Design review of a minibinder against an Aeromonas DUF4365 domain-containing protein

Target sequence, possibly one domain of the full protein: MAMIKRKPEIDMTAKNLQIAFYQAHKDRFELLVANVVIKRWLECDLIGVRRNGQVEEVEIKLSRSDFKADFDKIVPMKAGQPGAQTIQEGHLTLAQAKKHDLLASGLSPINFFWFMAPKGLLSADDIPAHAGLIEVTRTGSLQVTVVAPLLHKHKADDTFRVNCLRQQCWRVWDFVMGRRE

Starting binder, 66 residues: RLSELYTDLDDLIWLATFYYFKAKKNPSKEGKILYKKLEKALKSGSKEKLKEAMKMGDKLFYGIDN

A model of the two together, with the target as the first chain:
Amino acid sequence: MAMIKRKPEIDMTAKNLQIAFYQAHKDRFELLVANVVIKRWLECDLIGVRRNGQVEEVEIKLSRSDFKADFDKIVPMKAGQPGAQTIQEGHLTLAQAKKHDLLASGLSPINFFWFMAPKGLLSADDIPAHAGLIEVTRTGSLQVTVVAPLLHKHKADDTFRVNCLRQQCWRVWDFVMGRRE
Amino acid sequence: RLSELYTDLDDLIWLATFYYFKAKKNPSKEGKILYKKLEKALKSGSKEKLKEAMKMGDKLFYGIDN
Repeated sequence: MAMIKRKPEIDMTAKNLQIAFYQAHKDRFELLVANVVIKRWLECDLIGVRRNGQVEEVEIKLSRSDFKADFDKIVPMKAGQPGAQTIQEGHLTLAQAKKHDLLASGLSPINFFWFMAPKGLLSADDIPAHAGLIEVTRTGSLQVTVVAPLLHKHKADDTFRVNCLRQQCWRVWDFVMGRRE
Repeated sequence: RLSELYTDLDDLIWLATFYYFKAKKNPSKEGKILYKKLEKALKSGSKEKLKEAMKMGDKLFYGIDN
């Protein structure tokens, strides 16, 4: 019987999980970008734009407390925008909504939303009906534990794509100039 | 730099509000200064004040110098 060499374990960091996703799925997307701010949304760990314009978001969770905190995230809104609630914050009247309320009601820019976590951190029972779950094994392999549903039919336009690409271009030049840590 | 993606007033307000929520949670002295600056800019609705405050946010949150 031949000995099978064990693959080395990976450190469970946001960067390594982003790399694992890229290595497994880069060919599925026309654009796959990390650490990007999406207009009228939030900063996202990973955004993939499919060739048909559908957008996938992958949100990395490395602890259960970080997972629970995701459901408290707030999206800035325009007054009167569907899903918006007004609040009084100091001397300001602001409009906002909970991230996961917008996802669940199809009022986000995201067509498929995924949590991604080390295997064993989360279970299918933790995952709301509007989200999927990707688990990462100790050696960096990916497993789809819950399939993300289609949240709405709206697709990314060219402005969405350009905003993602400009952020990546700036990041590349920051790295080239020795500004990036 | 993020502030350079957004040129119309509604987009500037969105980004400034995004930074306002981040500054609210930032315990540093710089975060508290930015929080007050963003409050004034949002209250005024001035593109100039919004852009000025957002350059500060770019530096604080993303290390971007203008």

The starting binder covers three parts of the target. Its N-terminal loop lies against a target helix bearing N163, R166, Q167 and W170. Its first helix crosses the target segment from V37 to E43, which includes the basic K39 and R40, and reaches P76 and K78. Its first and second helices together meet target E89, H91, L92 and L94. All structures and binding effects here come from computation, not experiment. Each step mutates the best design so far, called the incumbent.

Step 1, F18Y/Y20F/F21T, is predicted to be binding-neutral. Binder Y18 still touches target L42 but trades V37 for a hydrogen bond to the E43 backbone, while F20 keeps the tyrosine's packing. Binder T21 loses target P76 and L94, and binder K22 loses its salt bridge to E43. Gains and losses may cancel, and the starting design stays.

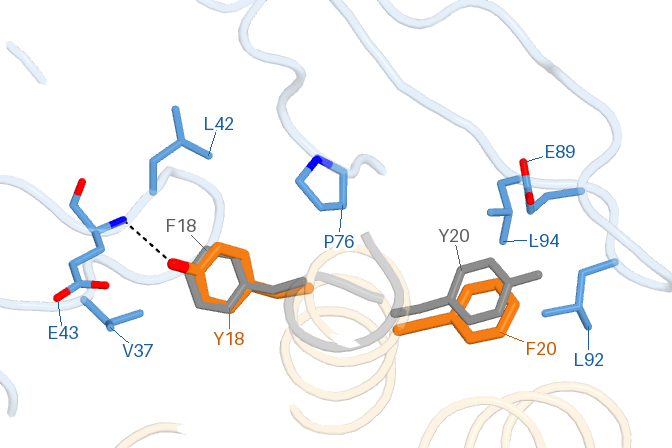
F18Y and Y20F near target V37, L42, E43 and L92, with old side chains gray, new ones orange and target residues blue. Throughout, dashed lines are the polar contacts of just the one model drawn; the discussion ignores those that don't recur across predictions.

In step 2, the pair F18A/K43R appears to disfavor predicted binding. Binder F18 rests on target V37 and L42, whereas K43 only grazes target H91 and L92. The variant cannot be placed reliably, so its contacts are unknown. Loss of hydrophobic bulk at binder position 18 is a plausible cause, though it is not isolated.

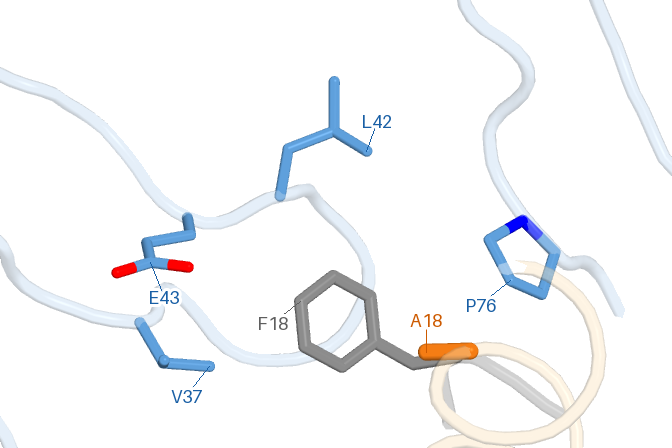
F18A beside target V37, L42, E43 and P76.

For the D11P/Y35F variant of step 3, predicted affinity falls relative to the incumbent. Binder D11 forms salt bridges with target K39 and R40, while Y35 hardly reaches target E89. No dependable complex emerges. Proline removes the charge and may distort the first helix, making it the likelier culprit.

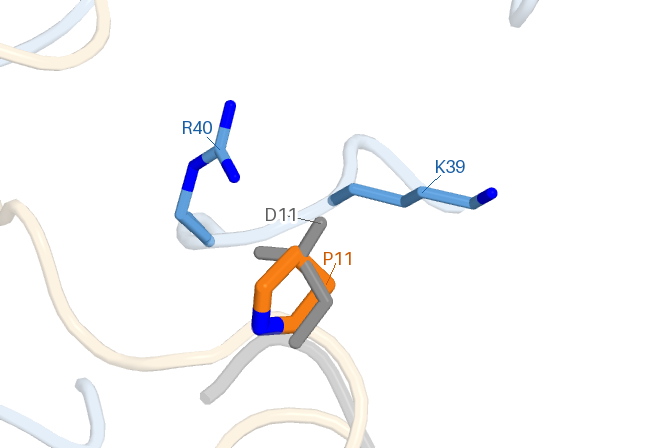
D11P beside target K39 and R40.

Step 4, Y6R/E39D/L42M, is a large predicted loss for binding. In the incumbent, binder Y6 lies against target K39, binder E39 hydrogen-bonds to the H91 backbone, and both E39 and binder L42 touch target L92. The variant's placement is uncertain. Arginine next to a lysine could be repulsive, and aspartate may be too short for the hydrogen bond.

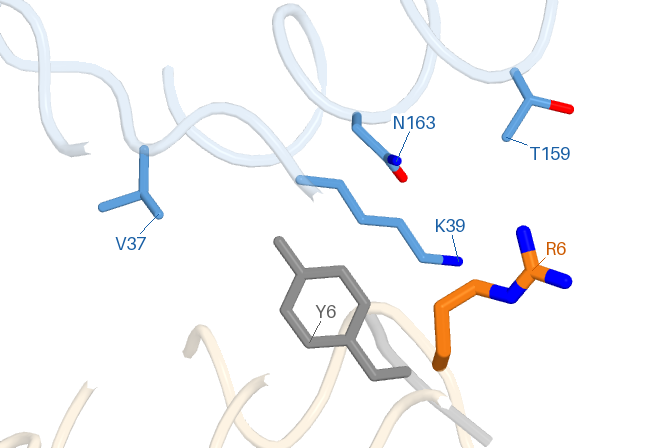
Y6R near target V37, K39 and N163.

Taken together, the step 5 mutations F21Y/K43I appear to favor binding in the model. Binder Y21 keeps target P76 and L94, adds I74 and hydrogen-bonds to Q96, which a phenylalanine side chain cannot do. Binder I43 settles against target L92, which the lysine only brushed. Either change could outweigh the loss of binder E39's bond to H91, and both are carried forward.

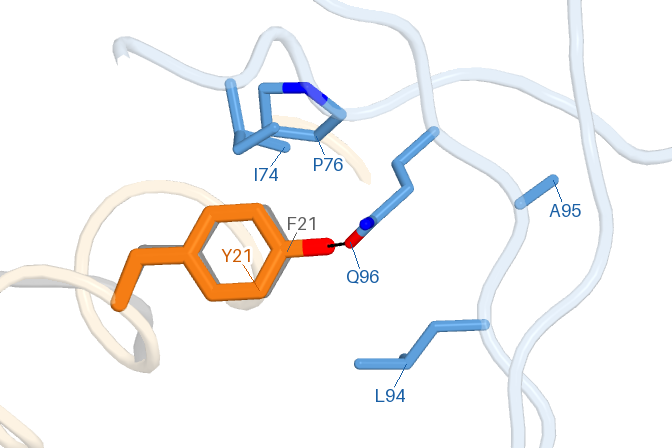
F21Y among target I74, P76, L94 and Q96.

For L5I/Y6F/F18L in step 6, predicted affinity rises. Binder I5 keeps the leucine's contacts along the target helix, F6 adds target N163 to K39, and L18 touches target P76 in place of V37 and L42. Binder W14 also moves its hydrogen bond from the backbone of target P76 to that of W41. The fit around the tryptophan may improve, but no single mutation can be credited. All three enter the incumbent.

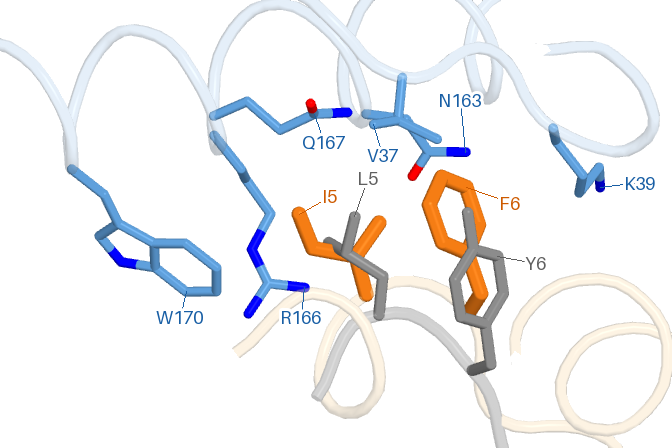
L5I and Y6F near target K39, N163, R166, Q167 and W170.

Step 7, E4L/D10G, is computed to be about binding-neutral. Binder L4 leans on target W170, which the glutamate scarcely reached. Binder G10 gives up packing and a salt bridge with target K78, while its backbone hydrogen-bonds to R40. The salt bridge seems replaceable in this setting, but neither mutation is kept.

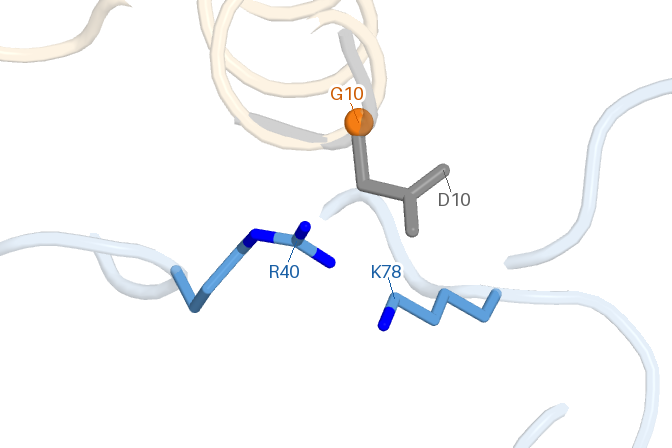
D10G with target R40 and K78.

In step 8, I5V/I43H appears to weaken predicted binding. The shorter binder V5 holds target N163 and W170 but loses R166 and Q167. Binder H43 only skims target H91 and L92, where isoleucine packed against L92. Thinner packing at either site could account for the result.

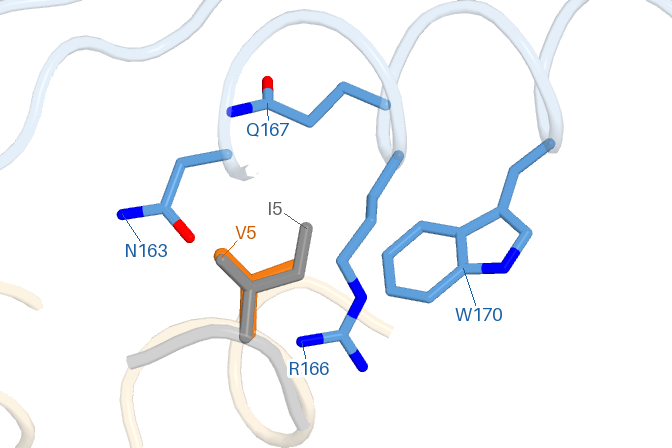
I5V against target N163, R166, Q167 and W170.

For the I5W/L18Y/E39L variant of step 9, modelled affinity falls sharply. Binder W5 loses target W170 despite its size, and Y18 shifts from target P76 to L42. Binder L39 still touches L92 but cannot make the bond to the H91 backbone, which E39 has regained in this incumbent. Binder W14 loses target I38 and switches its hydrogen bond back to P76, suggesting that the larger rings unsettle the fit.

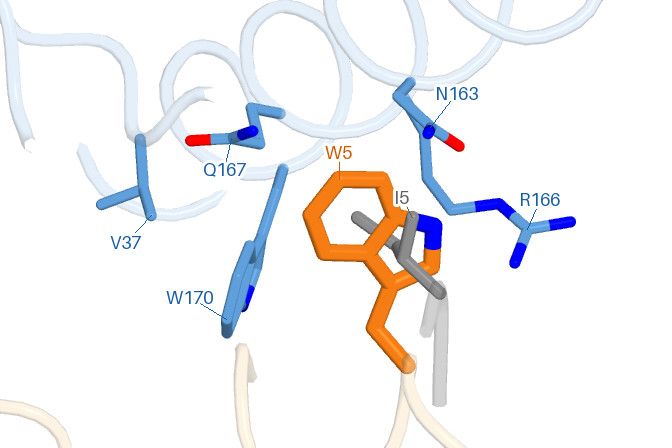
I5W near target V37, N163, R166, Q167 and W170.

Step 10, L18F/Y20R/L42A, is a large loss for predicted binding. Binder F18 leaves target P76 for V37 and E43, and W14 again loses I38 and its bond to W41. Binder R20 gives up the tyrosine's packing on target E89 and L92, and A42 no longer reaches L92. Since earlier incumbents carried F18, uncovering L92 probably contributes to a drop this large.

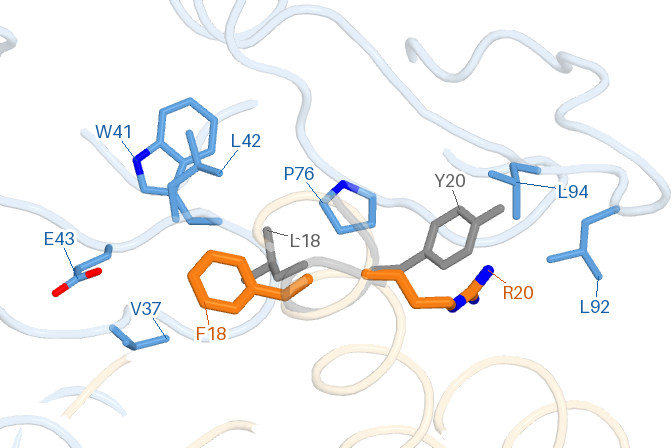
L18F and Y20R with target V37, E43, P76, L92 and L94.

Taken as a set, E4R/D11N/L42E in step 11 appears to disfavor modelled binding strongly. The variant has no trustworthy placement, so only the old contacts offer clues. Binder E4 sits loosely by target R166 and W170, D11 pairs with target R40, and binder L42 covers L92. The mutations could put like charges together, remove a salt bridge and press a carboxylate against a hydrophobic side chain.

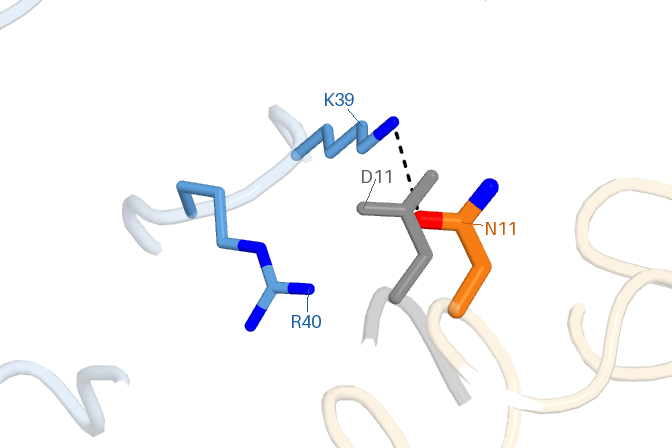
D11N beside target K39 and R40.

For W14N/K24E in step 12, expected affinity falls steeply. Binder W14 spreads across target V37 through W41 and onto P76. Asparagine hydrogen-bonds to the R40 and P76 backbones but packs only against R40. Binder E24 meanwhile turns a salt bridge with target E89 into a meeting of like charges. Both changes look costly, and their shares cannot be separated.

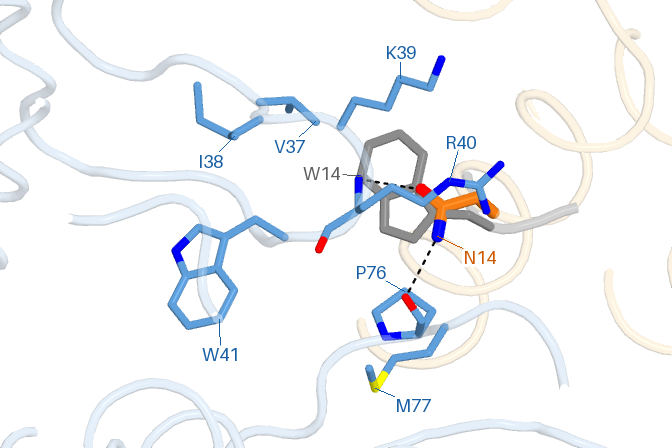
W14N among target V37, I38, K39, R40, W41 and P76.

Step 13, F6L/Y20V/I43G, is a heavy predicted loss for binding. Binder L6 keeps target K39 but loses N163, V20 keeps target E89 but loses L92, and G43 has almost no contact with L92. Binder I5 also slips off N163 and Q167. New contacts elsewhere, including a salt bridge from binder D8 to target R40, apparently cannot make up for the smaller side chains.

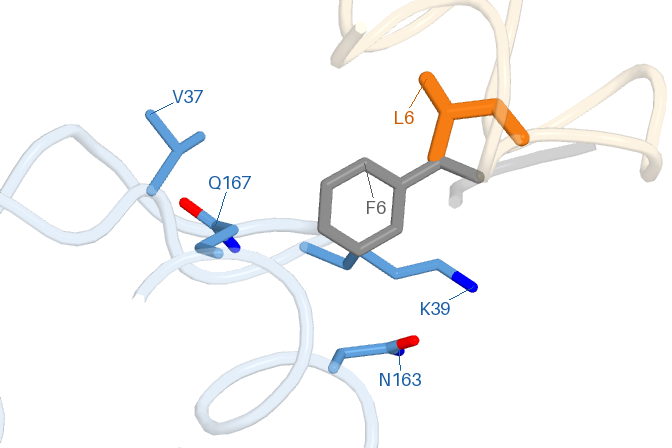
F6L near target V37, K39, N163 and Q167.

In step 14, L42V/Y62F appears to work against computed binding. Binder V42 still touches target L92, and F62 still lies against target E43 but lacks the hydroxyl that bonded to it. Binder Y35 also loses a hydrogen bond it has acquired with target E89. The lost bonds or valine's shorter reach might matter, but the contacts do not settle the cause.

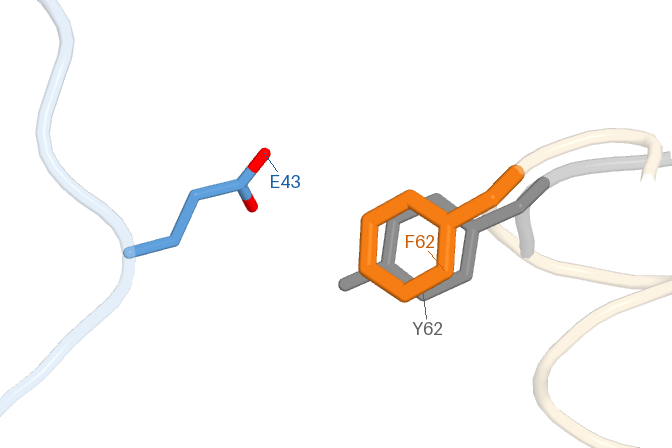
Y62F beside target E43.

For the E4P/Y62E variant of step 15, predicted affinity falls. Binder position 4 goes from a glancing contact to a backbone hydrogen bond with target R166. Binder E62 leaves target E43 and only brushes R180, and Y35 again loses its bond to E89. Binder D65 now comes close to E43, so an overly acidic tail may be part of the problem.

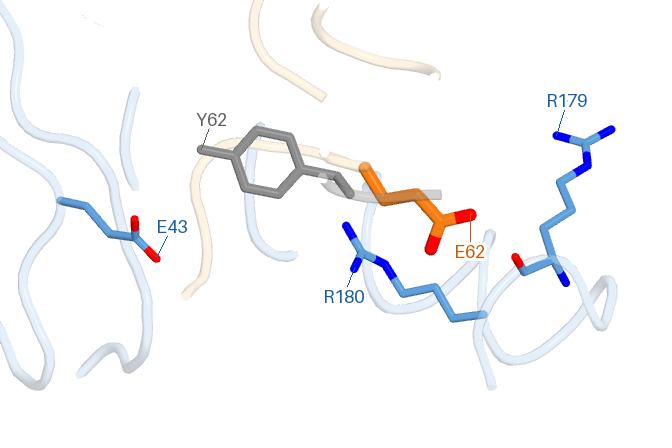
Y62E near target E43, R179 and R180.

Step 16, D8E/D11P/E39D, is a large computed loss for binding. In the incumbent, binder D8 is marginal to target R40, D11 forms a salt bridge with it, and E39 engages target H91 and L92. The variant cannot be positioned with confidence. D11P and E39D each appeared in an earlier losing variant, which casts suspicion on both without isolating either.

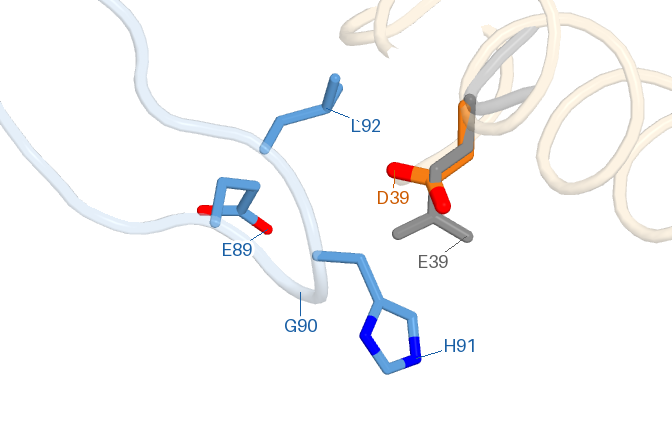
E39D near target E89, G90, H91 and L92, with the variant laid onto the earlier design's pose.

Taken as a pair, Y35V/Y62H in step 17 appears to favor predicted binding. Binder Y35 had hydrogen-bonded to target E89 and Y62 to target E43, yet neither replacement makes a steady target contact. These changes do not explain the gain, and they suggest that the lost hydrogen bonds alone do not explain steps 14 and 15. Both mutations are kept.

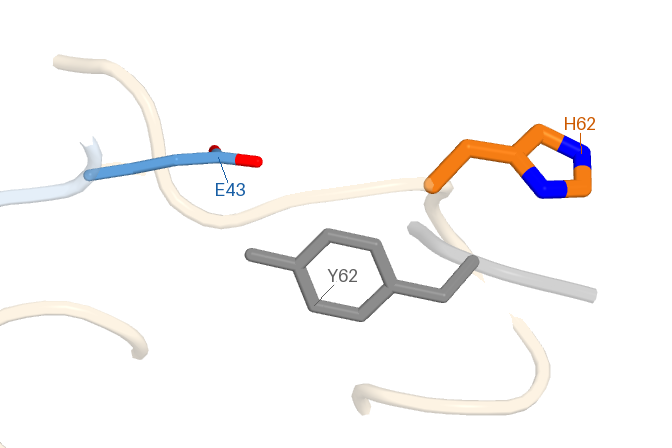
Y62H beside target E43.

The best design overall is the step 17 variant, carrying L5I/Y6F/F18L/F21Y/Y35V/K43I/Y62H: RLSEIFTDLDDLIWLATLYYYKAKKNPSKEGKILVKKLEKALISGSKEKLKEAMKMGDKLFHGIDN

It is predicted to bind far better than the starting design, with a confidently modelled interface. Its tail also engages the target: the backbones of binder I64 and D65 hydrogen-bond to target E43, D65 pairs with target K73, and N66 bonds to the target I74 backbone.

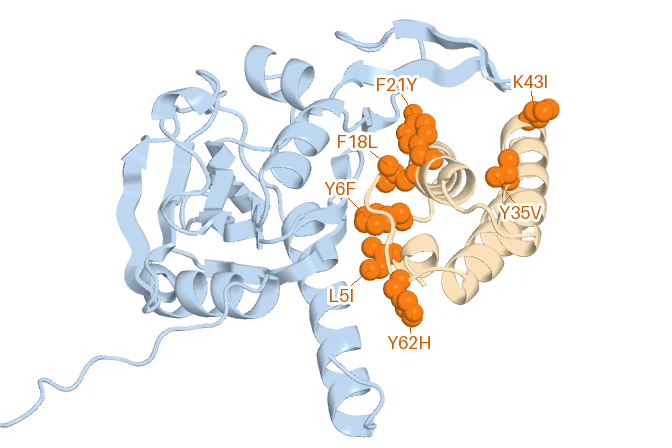
The final complex, with the target pale blue, the binder pale orange and side chains that differ from the start as orange spheres.

The predictions favor a binder built around W14, whose broad ring covers target V37 to W41 and P76. Beside it, they favor leucine at binder position 18 and a tyrosine at 21 that can reach target Q96. In the binder's N-terminal loop, isoleucine at 5 and phenylalanine at 6 suit the target helix and K39. Target L92 is best covered by an aromatic at binder position 20 with aliphatic side chains at 42 and 43, alongside binder E39. Charges are best kept complementary, with binder D11 facing target R40 and binder K24 facing target E89. Binder positions 35 and 62 need no direct contact.

The predictions disfavor variants with proline at binder position 11, a small polar residue at 14, valine or tryptophan at 5, less hydrophobic cover over target L92, or added acid near target E89 or E43. Every mutation was tried alongside others, so each of these preferences is an inference from combinations.